# An antibody Fv against the flagellar protein FlbD

The starting design is an antibody Fv set against the β-strands of FlbD, a flagellar protein from Bacillota. None of these binders has been made or assayed; all structures and binding effects are computed.

Target: MIYVTRLNGKVFALNCDLIETMEETPDTVITLTGGNKFVVSESIKVLIERIIEFRRNCQQFPMIEE

Starting design: VH: EVQLVESGGGLVQPGGSLRLSCAASGFSVYNYFMHWVRQAPGKGLEWVAEFLSYLDVAYYADSVKGRFTISADTSKNTAYLQMNSLRAEDTAVYYCARDEDNYVGGVIYMSMGYWGQGTLVTVSS VL: DIQMTQSPSSLSASVGDRVTITCRASQSVDNELAWYQQKPGKAPKLLIYSASNLQSGVPSRFSGSRSGTDFTLTISSLQPEDFATYYCQQSYSTQDTFGQGTKVEIK

Predicted starting complex, target first:
């Protein structure tokens, strides 16, 4: 799970294990395996850093949840 | 078990300041948006602010921008609402809330599944 | 900012009635819409997330739907414990706007 930012400035969370592609044009377009697309303000470099950090930790969502 | 406990409410004069606390347990405040929602007596819910410590991102309702500051102390696992330049219309019960972990289509949809019991703030001469 | 217009402001209904509450967004909020129930003196309770998904522990008589910017909460058979005020909330924008609420009274 990583946090990303819509172009309107709203932060939301997505499942980075479902990311199929990322492309900067010049904002980053994230395509998920299911075909859904999201335009985010973070660079691919920043997103990769967040993905690496998340996979190293592997403890956020969904923990012993509901 | 997720629990949220608000404190710091009370009576304050117009123009005064007050800091509300939301002590959290069962999760780390670092990883979740923490929200403040208020309800004036006999009125509806009004979203006030939200904060994500992980990105250091805060959003505010227009009615409180410049007067209120949301923050968190991760070491105490506590969120705060610093309220300055208080007005009579700020009189309300203030709730602390956290989003649920609800996935749909690879996205967590932000919806407030956990609430405290609220703390009353009265701004009166 | 996105305005959420709830209707009706209040209603009275009998046990067993089908109750419908609507919420209209002033612009698209995708599926970033939740429904809450609040009883007097209590904190709100999440009922529906992502427009139509039932929160865990919420009775199946509650349902949500979307048509464009119009969102509907339905209680298929009203129960005495459903006396409450209901709120919609969008979370698409940087300001998580609530509707003004709908008070449901049991006859």
């Amino acid at each position: 799970m990583i946090y990303v930012t819509r172009l309107n400035g709203k932060v939301f969370a997505l499942n980075c294990d479902l990311i199929e592609t990322m492309e900067e044009t010049p904002d980053t377009v994230i395509t998920l395996t299911g075909g859904n697309k999201f335009v985010v303000s973070e660079s691919i470099k920043v997103l990769i850093e967040r993905i690496i950090e998340f996979r190293r930790n592997c403890q956020q969502f969904p923990m012993i949840e509901e | 078990e997720v629990q949220l406990v608000e404190s710091g409410g009370g009576l304050v004069q117009p123009g005064g300041s007050l800091r509300l606390s939301c002590a959290a347990s069962g999760f780390s405040v670092y990883n979740y948006f923490m929200h403040w929602v208020r309800q004036a007596p006999g009125k509806g819910l009004e979203w006030v602010a939200e904060f994500l410590s992980y990105l250091d991102v805060a959003y505010y309702a227009d009615s409180v921008k410049g007067r209120f500051t949301i923050s968190a102390d991760t070491s105490k696992n506590t969120a705060y609402l610093q309220m300055n330049s208080l007005r009579a219309e700020d009189t309300a019960v203030y709730y602390c809330a956290r989003d649920e972990d609800n996935y749909v289509g690879g996205v967590i949809y932000m919806s407030m599944g956990y609430w405290g019991q609220g703390t009353l703030v009265t701004v009166s001469s | 900012d996105i305005q959420m217009t709830q209707s009706p402001s209040s209603l009275s209904a009998s046990v067993g009635d089908r109750v419908t509450i609507t919420c209209r967004a002033s612009q698209s909020v995708d599926n970033e819409l939740a429904w809450y129930q609040q009883k007097p003196g209590k904190a709100p309770k999440l009922l529906i997330y992502s427009a139509s998904n039932l929160q865990s522990g919420v009775p199946s008589r509650f349902s949500g739907s979307r048509s464009g910017t119009d969102f509907t909460l339905t209680i298929s058979s009203l129960q005495p414990e459903d006396f409450a005020t209901y709120y919609c909330q969008q979370s698409y924008s940087t300001q998580d706007t609530f509707g003004q609420g709908t008070k449901v009274e049991i006859k």

Numbering is sequential along each chain. Binder residues are marked HC (heavy chain) or LC (light chain), and unmarked residues belong to the target.

HC CDR-H1 and CDR-H2 cover Tyr3 and Val11, while CDR-H3 makes backbone hydrogen bonds to Ala13 and Asn15. HC Glu50 and LC Asp96 form salt bridges with Lys10, as LC Glu32 does with Arg6. Each variant is built on and compared with the reference, the best design so far.

## CDR-H3 and its neighbors along the strands

The first variant puts glutamate in place of HC Tyr103, which rests against Met1 and Asn15. The result is a predicted gain, and this becomes the reference. Glutamate gives up Met1 but hydrogen bonds to Asn15, suggesting that a polar partner suits this amide better than a ring does.

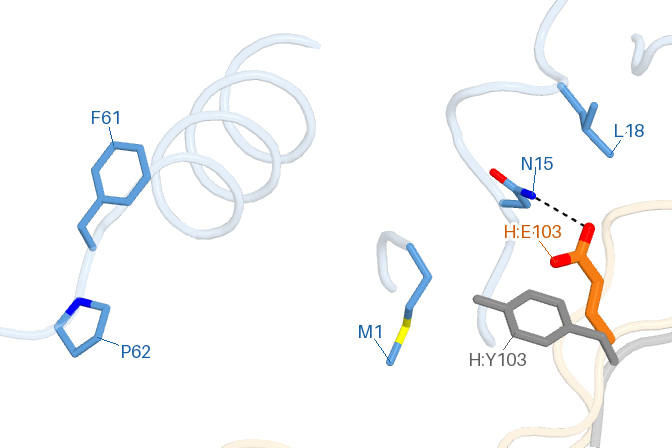
Glutamate in place of HC Tyr103 near Met1 and Asn15, with the old side chain gray, the new one orange and target residues blue. Each close-up shows one of several predicted models, with close polar atoms joined by dashes; the text goes by what most predictions agree on, which may be fewer bonds.

Next, histidine in place of HC Glu103, the partner of Asn15, comes with tryptophan in place of LC Ser91, which grazes Arg6 and Lys10. The calculation disfavors the pair. Histidine touches Asn15 without hydrogen bonding, and tryptophan finds little contact. The missing bond is a plausible cause, though neither replacement is isolated.

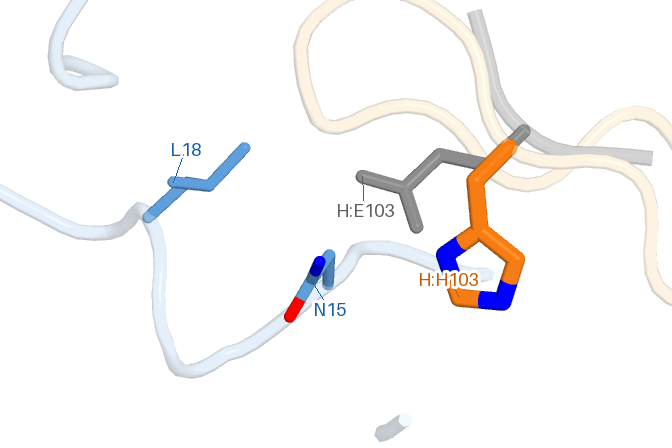
Histidine in place of HC Glu103, with Asn15 and Leu18.

Aspartate goes in place of HC Tyr54, which lies against Tyr3 and hydrogen bonds to Glu53, and glycine in place of HC Val107, which touches Phe38. This variant is inferior by the score. Both smaller residues are left with only glancing contact, so lost hydrophobic coverage may be responsible.

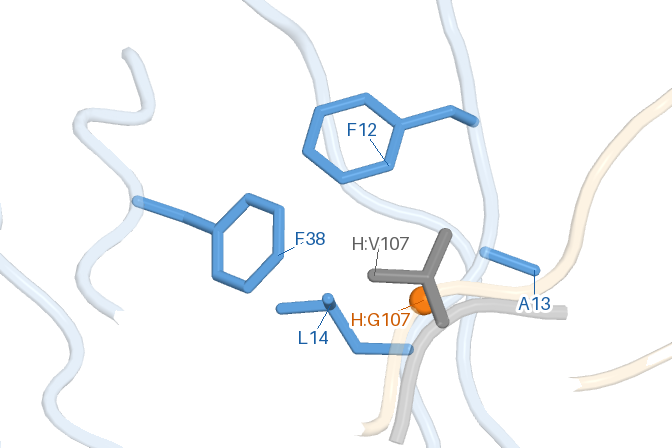
Glycine in place of HC Val107, with Phe12, Ala13, Leu14 and Phe38.

Phenylalanine in place of HC Val57, a neighbor of Val11, is combined with glutamate in place of HC Met110, now lying over Met1, Tyr3 and Ala13. A large loss is predicted. Phenylalanine keeps Val11, while glutamate leaves the nonpolar patch for a salt bridge with Lys10. That lysine already has acidic partners, so another probably cannot repay the lost packing.

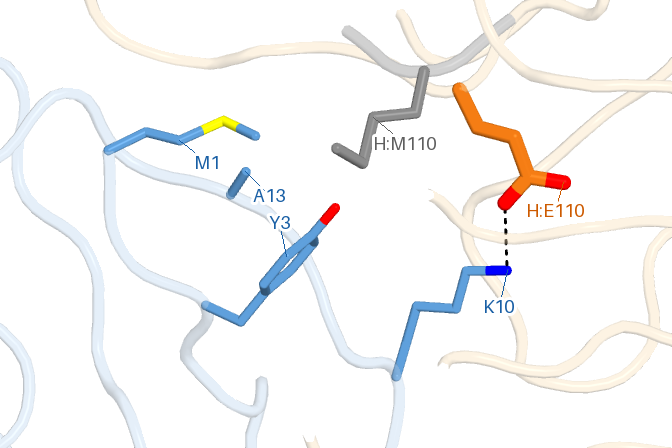
Glutamate in place of HC Met110, with Met1, Tyr3, Lys10 and Ala13.

## The light chain edge and the Tyr3 patch

Aspartate goes in place of LC Ser93, which in this reference only brushes Asn8 and Lys10. Predicted binding is essentially unchanged, and serine stays. Aspartate remains just as peripheral and forms no salt bridge.

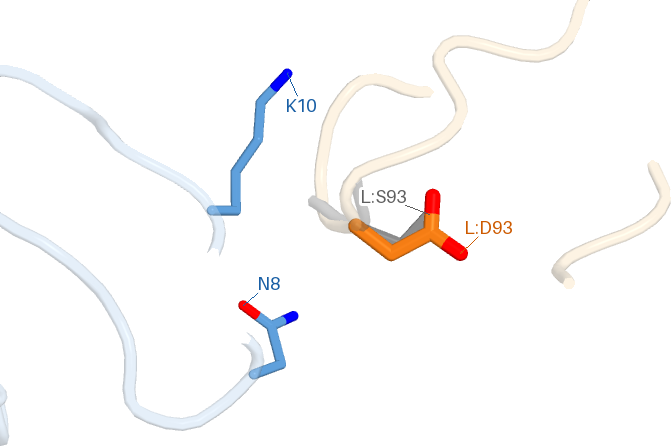
Aspartate in place of LC Ser93, with Asn8 and Lys10.

The next variant has tyrosine in place of HC Asp101, which lacks steady target contact, and tryptophan in place of LC Glu32, the salt bridge partner of Arg6. The calculation favors it, and both replacements enter the reference. Tyrosine touches Met1 and Tyr3, hydrogen bonding to the latter, and tryptophan settles against Phe12. Together, these aromatic contacts appear to outweigh the salt bridge.

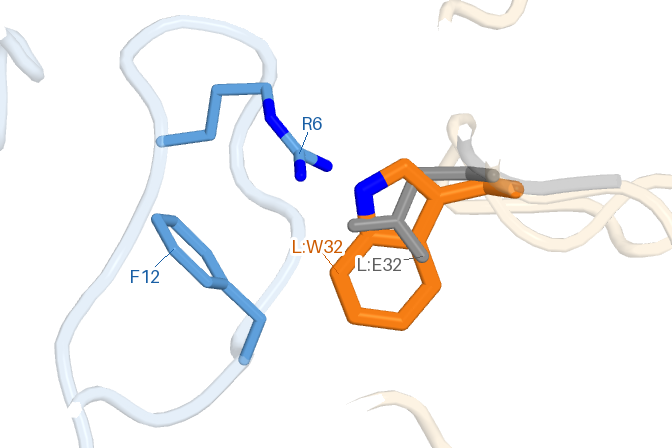
Tryptophan in place of LC Glu32, with Arg6 and Phe12.

Leucine goes in place of both HC Phe33, which touches Val11, and HC Val107, which touches Phe38. Aspartate again goes in place of LC Ser93, whose backbone now bonds to Lys10. The combination is predicted to diminish binding. HC Leu107 adds Phe12, but HC Leu33 loses Val11, the backbone bond disappears, and HC Tyr59 slips off Gly9 and Lys10. Since aspartate was neutral earlier, the leucines are likelier culprits.

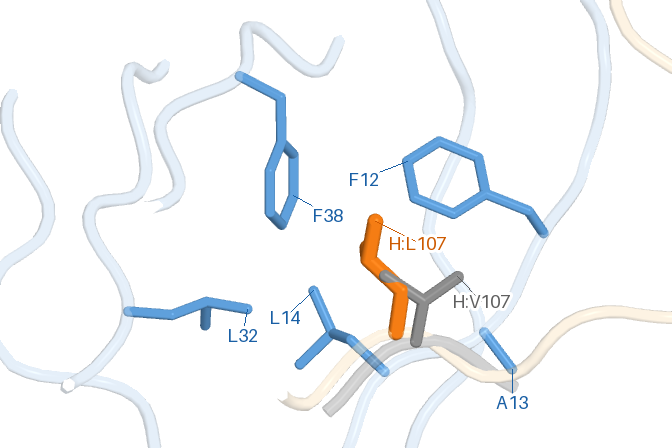
Leucine in place of HC Val107, with Phe12, Leu14, Leu32 and Phe38.

Glycine goes in place of LC Ser91, which scarcely reaches Lys10. The calculation finds little difference, so the reference stands. Glycine is similarly remote, suggesting that the serine hydroxyl contributes little.

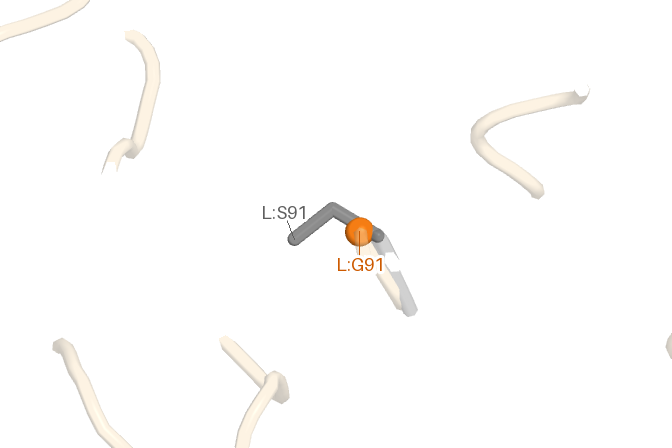
Glycine in place of LC Ser91, with no target residue close enough to draw.

Methionine goes in place of HC Phe33, beside Val11, and in place of HC Ile108, which covers Met1, Ala13 and Leu14. With them comes tryptophan in place of HC Met110, which now touches Tyr3, Phe12 and Ala13. The variant is computed to be strongly unfavorable. HC Met33 makes no steady contact, HC Met108 loses Leu14, and tryptophan trades Ala13 for Val11. HC Asn31 also loses its backbone bond to Tyr3. All the new side chains are nonpolar, so shape probably matters here as well.

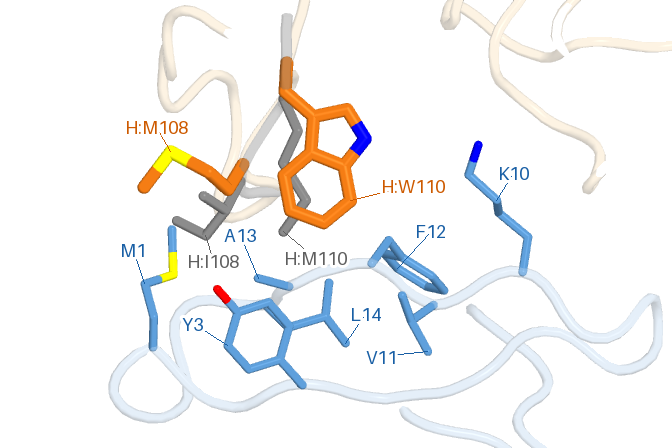
Methionine in place of HC Ile108 and tryptophan in place of HC Met110, with Met1, Tyr3, Val11, Phe12, Ala13 and Leu14.

Phenylalanine in place of HC Leu55, which touches Tyr3, Val11 and Arg50, joins proline in place of HC Gly106, whose backbone bonds to Asn15. The variant also carries alanine in place of LC Tyr92, which lies along Arg6. It is far inferior by the score. Phenylalanine keeps its neighbors, and proline retains the bond while reaching Leu18 and Leu32. However, alanine loses the packing against Arg6, and HC Tyr54 parts from Glu53. The lost ring or a strained CDR-H3 could explain the drop.

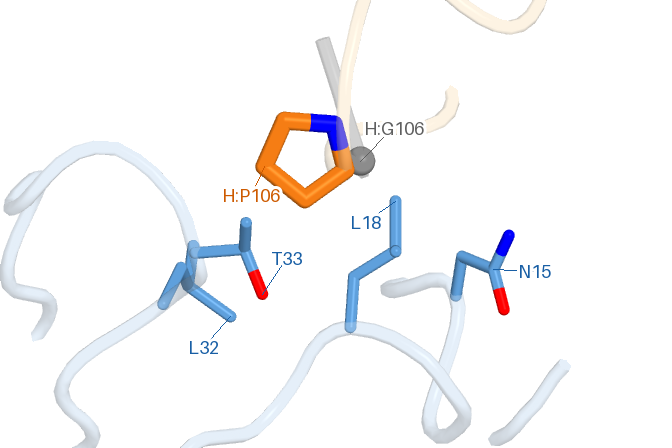
Proline in place of HC Gly106, with Asn15, Leu18 and Leu32.

## Outlying positions and the rim

Isoleucine goes in place of HC Met112, which has no steady target contact. The effect is computed to be neutral, and methionine stays. Isoleucine does not engage the target either.

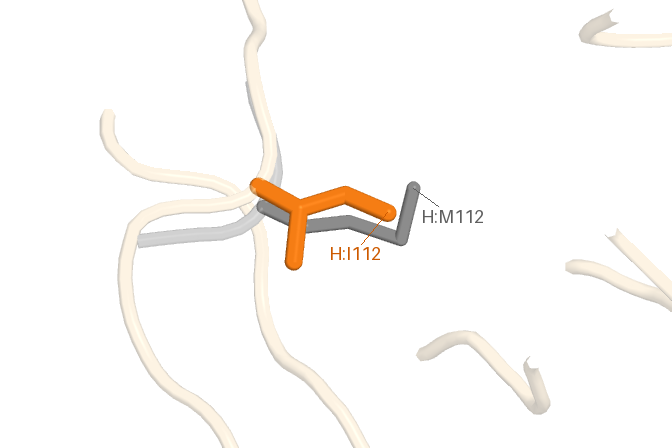
Isoleucine in place of HC Met112, with no target residue close enough to draw.

In CDR-L2, tyrosine goes in place of LC Asn53, also away from the target. Predicted binding holds level, and the replacement is dropped. The ring finds no partner, which probably explains why it adds nothing.

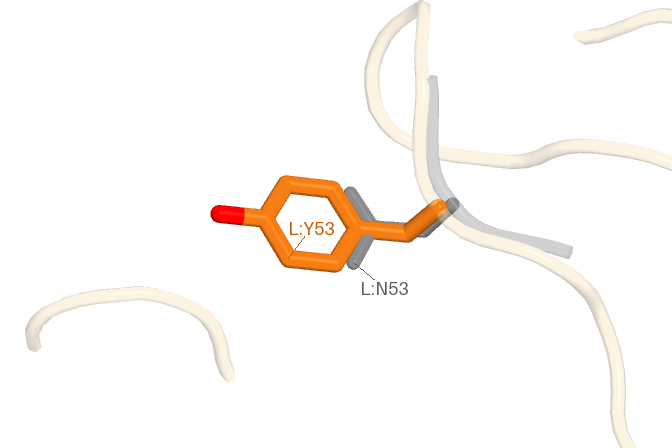
Tyrosine in place of LC Asn53, with no target residue close enough to draw.

Aspartate goes in place of HC Glu103, which touches and hydrogen bonds to Asn15. The two are about equal by the score, and glutamate remains. The shorter acid loses the packing but keeps the bond, supporting the idea that the bond matters more than chain length.

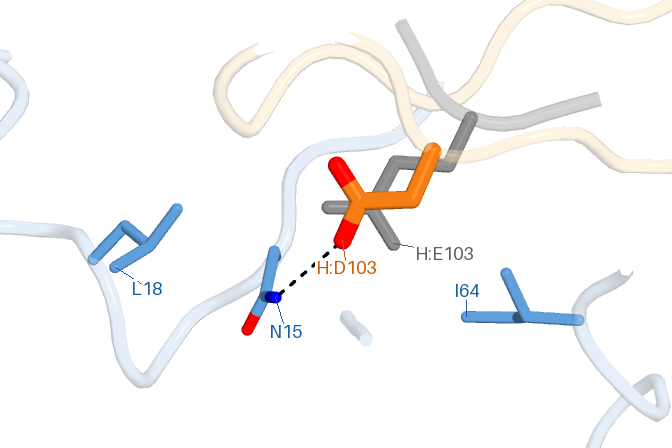
Aspartate in place of HC Glu103, with Asn15, Leu18 and Ile64.

Glutamine goes in place of HC Leu55, the neighbor of Tyr3, Val11 and Arg50. The calculation has no clear preference, so leucine stays. Glutamine retains only Tyr3, and HC Tyr54 loses Glu53. The contacts do not explain this tolerance, which cautions against blaming earlier losses on Glu53 alone.

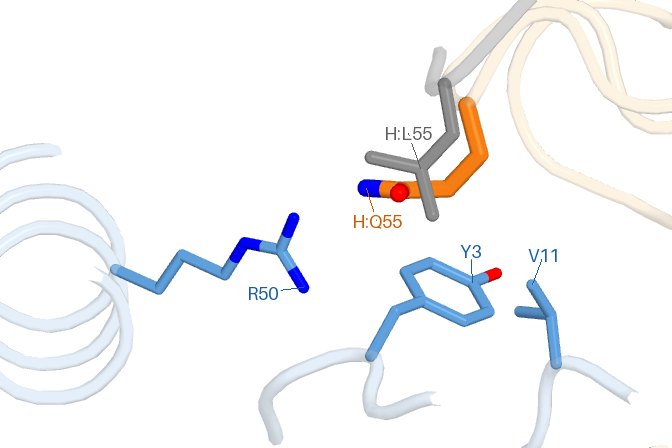
Glutamine in place of HC Leu55, with Tyr3, Val11 and Arg50.

## The CDR-H3 loop and the target's C-terminal end

Serine goes in place of HC Tyr101, the partner of Met1 and Tyr3, and arginine in place of HC Val107, beside Phe38. Tyrosine goes in place of LC Thr94, which rests on Gly9 and Lys10. Predicted binding falls sharply. Arginine keeps Phe38, but serine abandons Tyr3, and both LC Tyr94 and HC Tyr59 lack the former packing at Gly9 and Lys10. HC Glu100 also comes near the like charge of Glu66. The damage may therefore be spread over several sites.

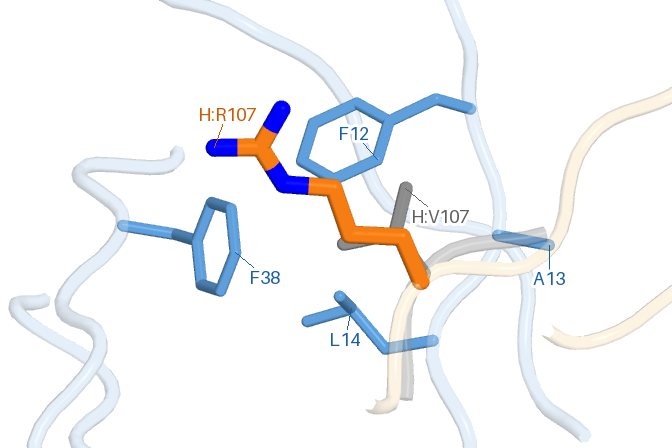
Arginine in place of HC Val107, with Phe12, Leu14 and Phe38.

Glycine in place of HC Glu100, histidine in place of HC Asn102 and isoleucine in place of HC Met112 all alter residues without steady target contact. The set is predicted to boost binding and becomes the reference. Histidine lies against Glu65, glycine just brushes it, and HC Asn31 and HC Tyr32 now meet Pro62. Isoleucine still touches nothing and was neutral alone, which points toward the other replacements. Removing an acid while adding a ring plausibly helps the acidic tail settle.

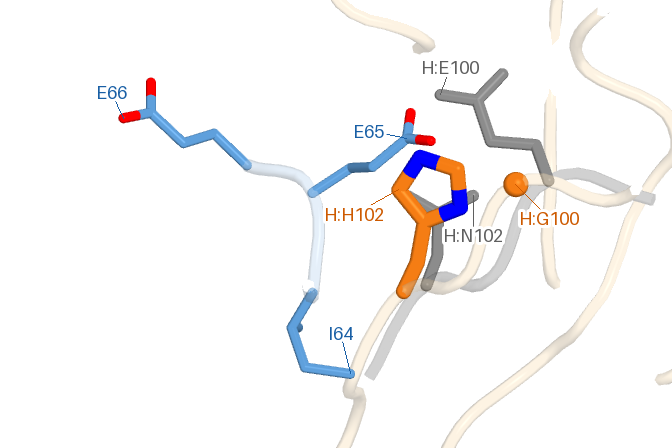
Histidine in place of HC Asn102 and glycine in place of HC Glu100, with Ile64, Glu65 and Glu66.

Tyrosine goes in place of HC Asn31, which touches Gln60 and Pro62, and in place of LC Gln55, which grazes Glu65. Threonine goes in place of HC Tyr59, which hydrogen bonds to the backbone of Gly9 and Val11. Neither gain nor loss is clearly predicted, and the reference is kept. HC Tyr31 bonds to Glu53 and LC Tyr55 to Glu65, while threonine loses contact. These effects may cancel.

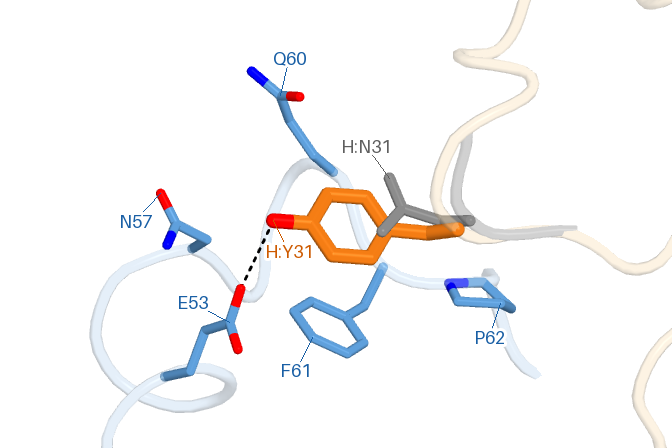
Tyrosine in place of HC Asn31, with Glu53, Gln60, Phe61 and Pro62.

Tryptophan goes in place of HC Tyr54, which touches Tyr3, Glu53 and Phe61. It comes with threonine in place of HC Tyr59, beside Gly9 and Lys10, and glutamine in place of HC Gly106, the backbone partner of Asn15. The variant is computed to be unfavorable. Tryptophan adds Arg50, and glutamine reaches Leu18, Leu32, Thr33 and Gly34, but the backbone bond to Asn15 and all of HC Tyr59's contacts vanish. The new contacts apparently fail to compensate.

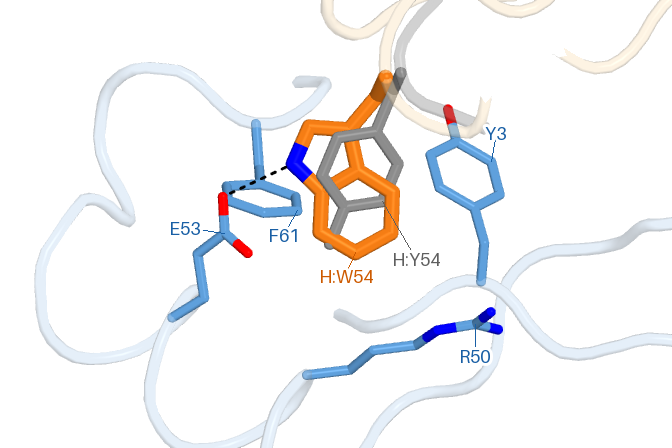
Tryptophan in place of HC Tyr54, with Tyr3, Arg50, Glu53 and Phe61.

## What FlbD wants from a binder

The best design carries HC Gly100, Tyr101, His102, Glu103 and Ile112, with LC Trp32. It is far superior to the start by the score, and its interface is predicted with confidence.

Final design: VH: EVQLVESGGGLVQPGGSLRLSCAASGFSVYNYFMHWVRQAPGKGLEWVAEFLSYLDVAYYADSVKGRFTISADTSKNTAYLQMNSLRAEDTAVYYCARDGYHEVGGVIYMSIGYWGQGTLVTVSS VL: DIQMTQSPSSLSASVGDRVTITCRASQSVDNWLAWYQQKPGKAPKLLIYSASNLQSGVPSRFSGSRSGTDFTLTISSLQPEDFATYYCQQSYSTQDTFGQGTKVEIK

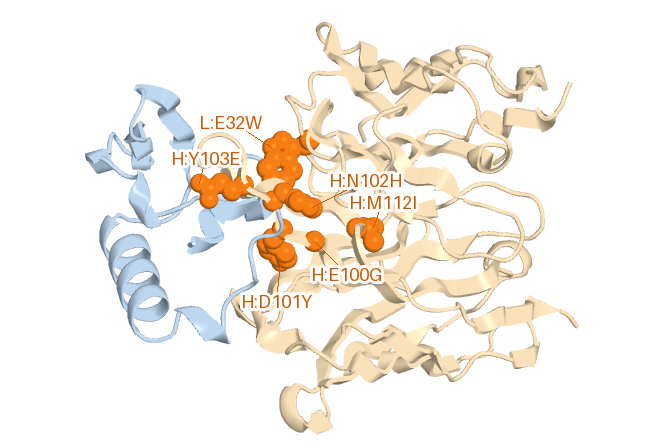
The final complex, with the target pale blue, the binder pale orange and side chains that differ from the start as orange spheres.

The predictions favor aromatic coverage of Tyr3, Val11 and Phe12, supplied by HC Phe33, HC Tyr54, HC Tyr101 and LC Trp32. Beside these, HC Val107, HC Ile108 and HC Met110 provide medium-sized nonpolar side chains for Phe38, Leu14 and Phe12. Most of this evidence comes from combined replacements, so individual contributions remain uncertain.

Among polar contacts, the calculations favor an acid at HC position 103 for Asn15, and the best design preserves the CDR-H3 backbone bonds to Ala13 and Asn15. Lys10 keeps HC Glu50 and LC Asp96 as partners, flanked by HC Tyr59 and LC Thr94. At the tail, Glu65 meets HC Arg98, HC His102 and HC Tyr114, with no acid at HC position 100.

The predictions argue against trading nonpolar packing for another charge near Lys10, stripping rings from the Tyr3 and Val11 patch, or replacing HC Gly106 with something larger. Replacements that stay out of the target's reach offer little expected benefit.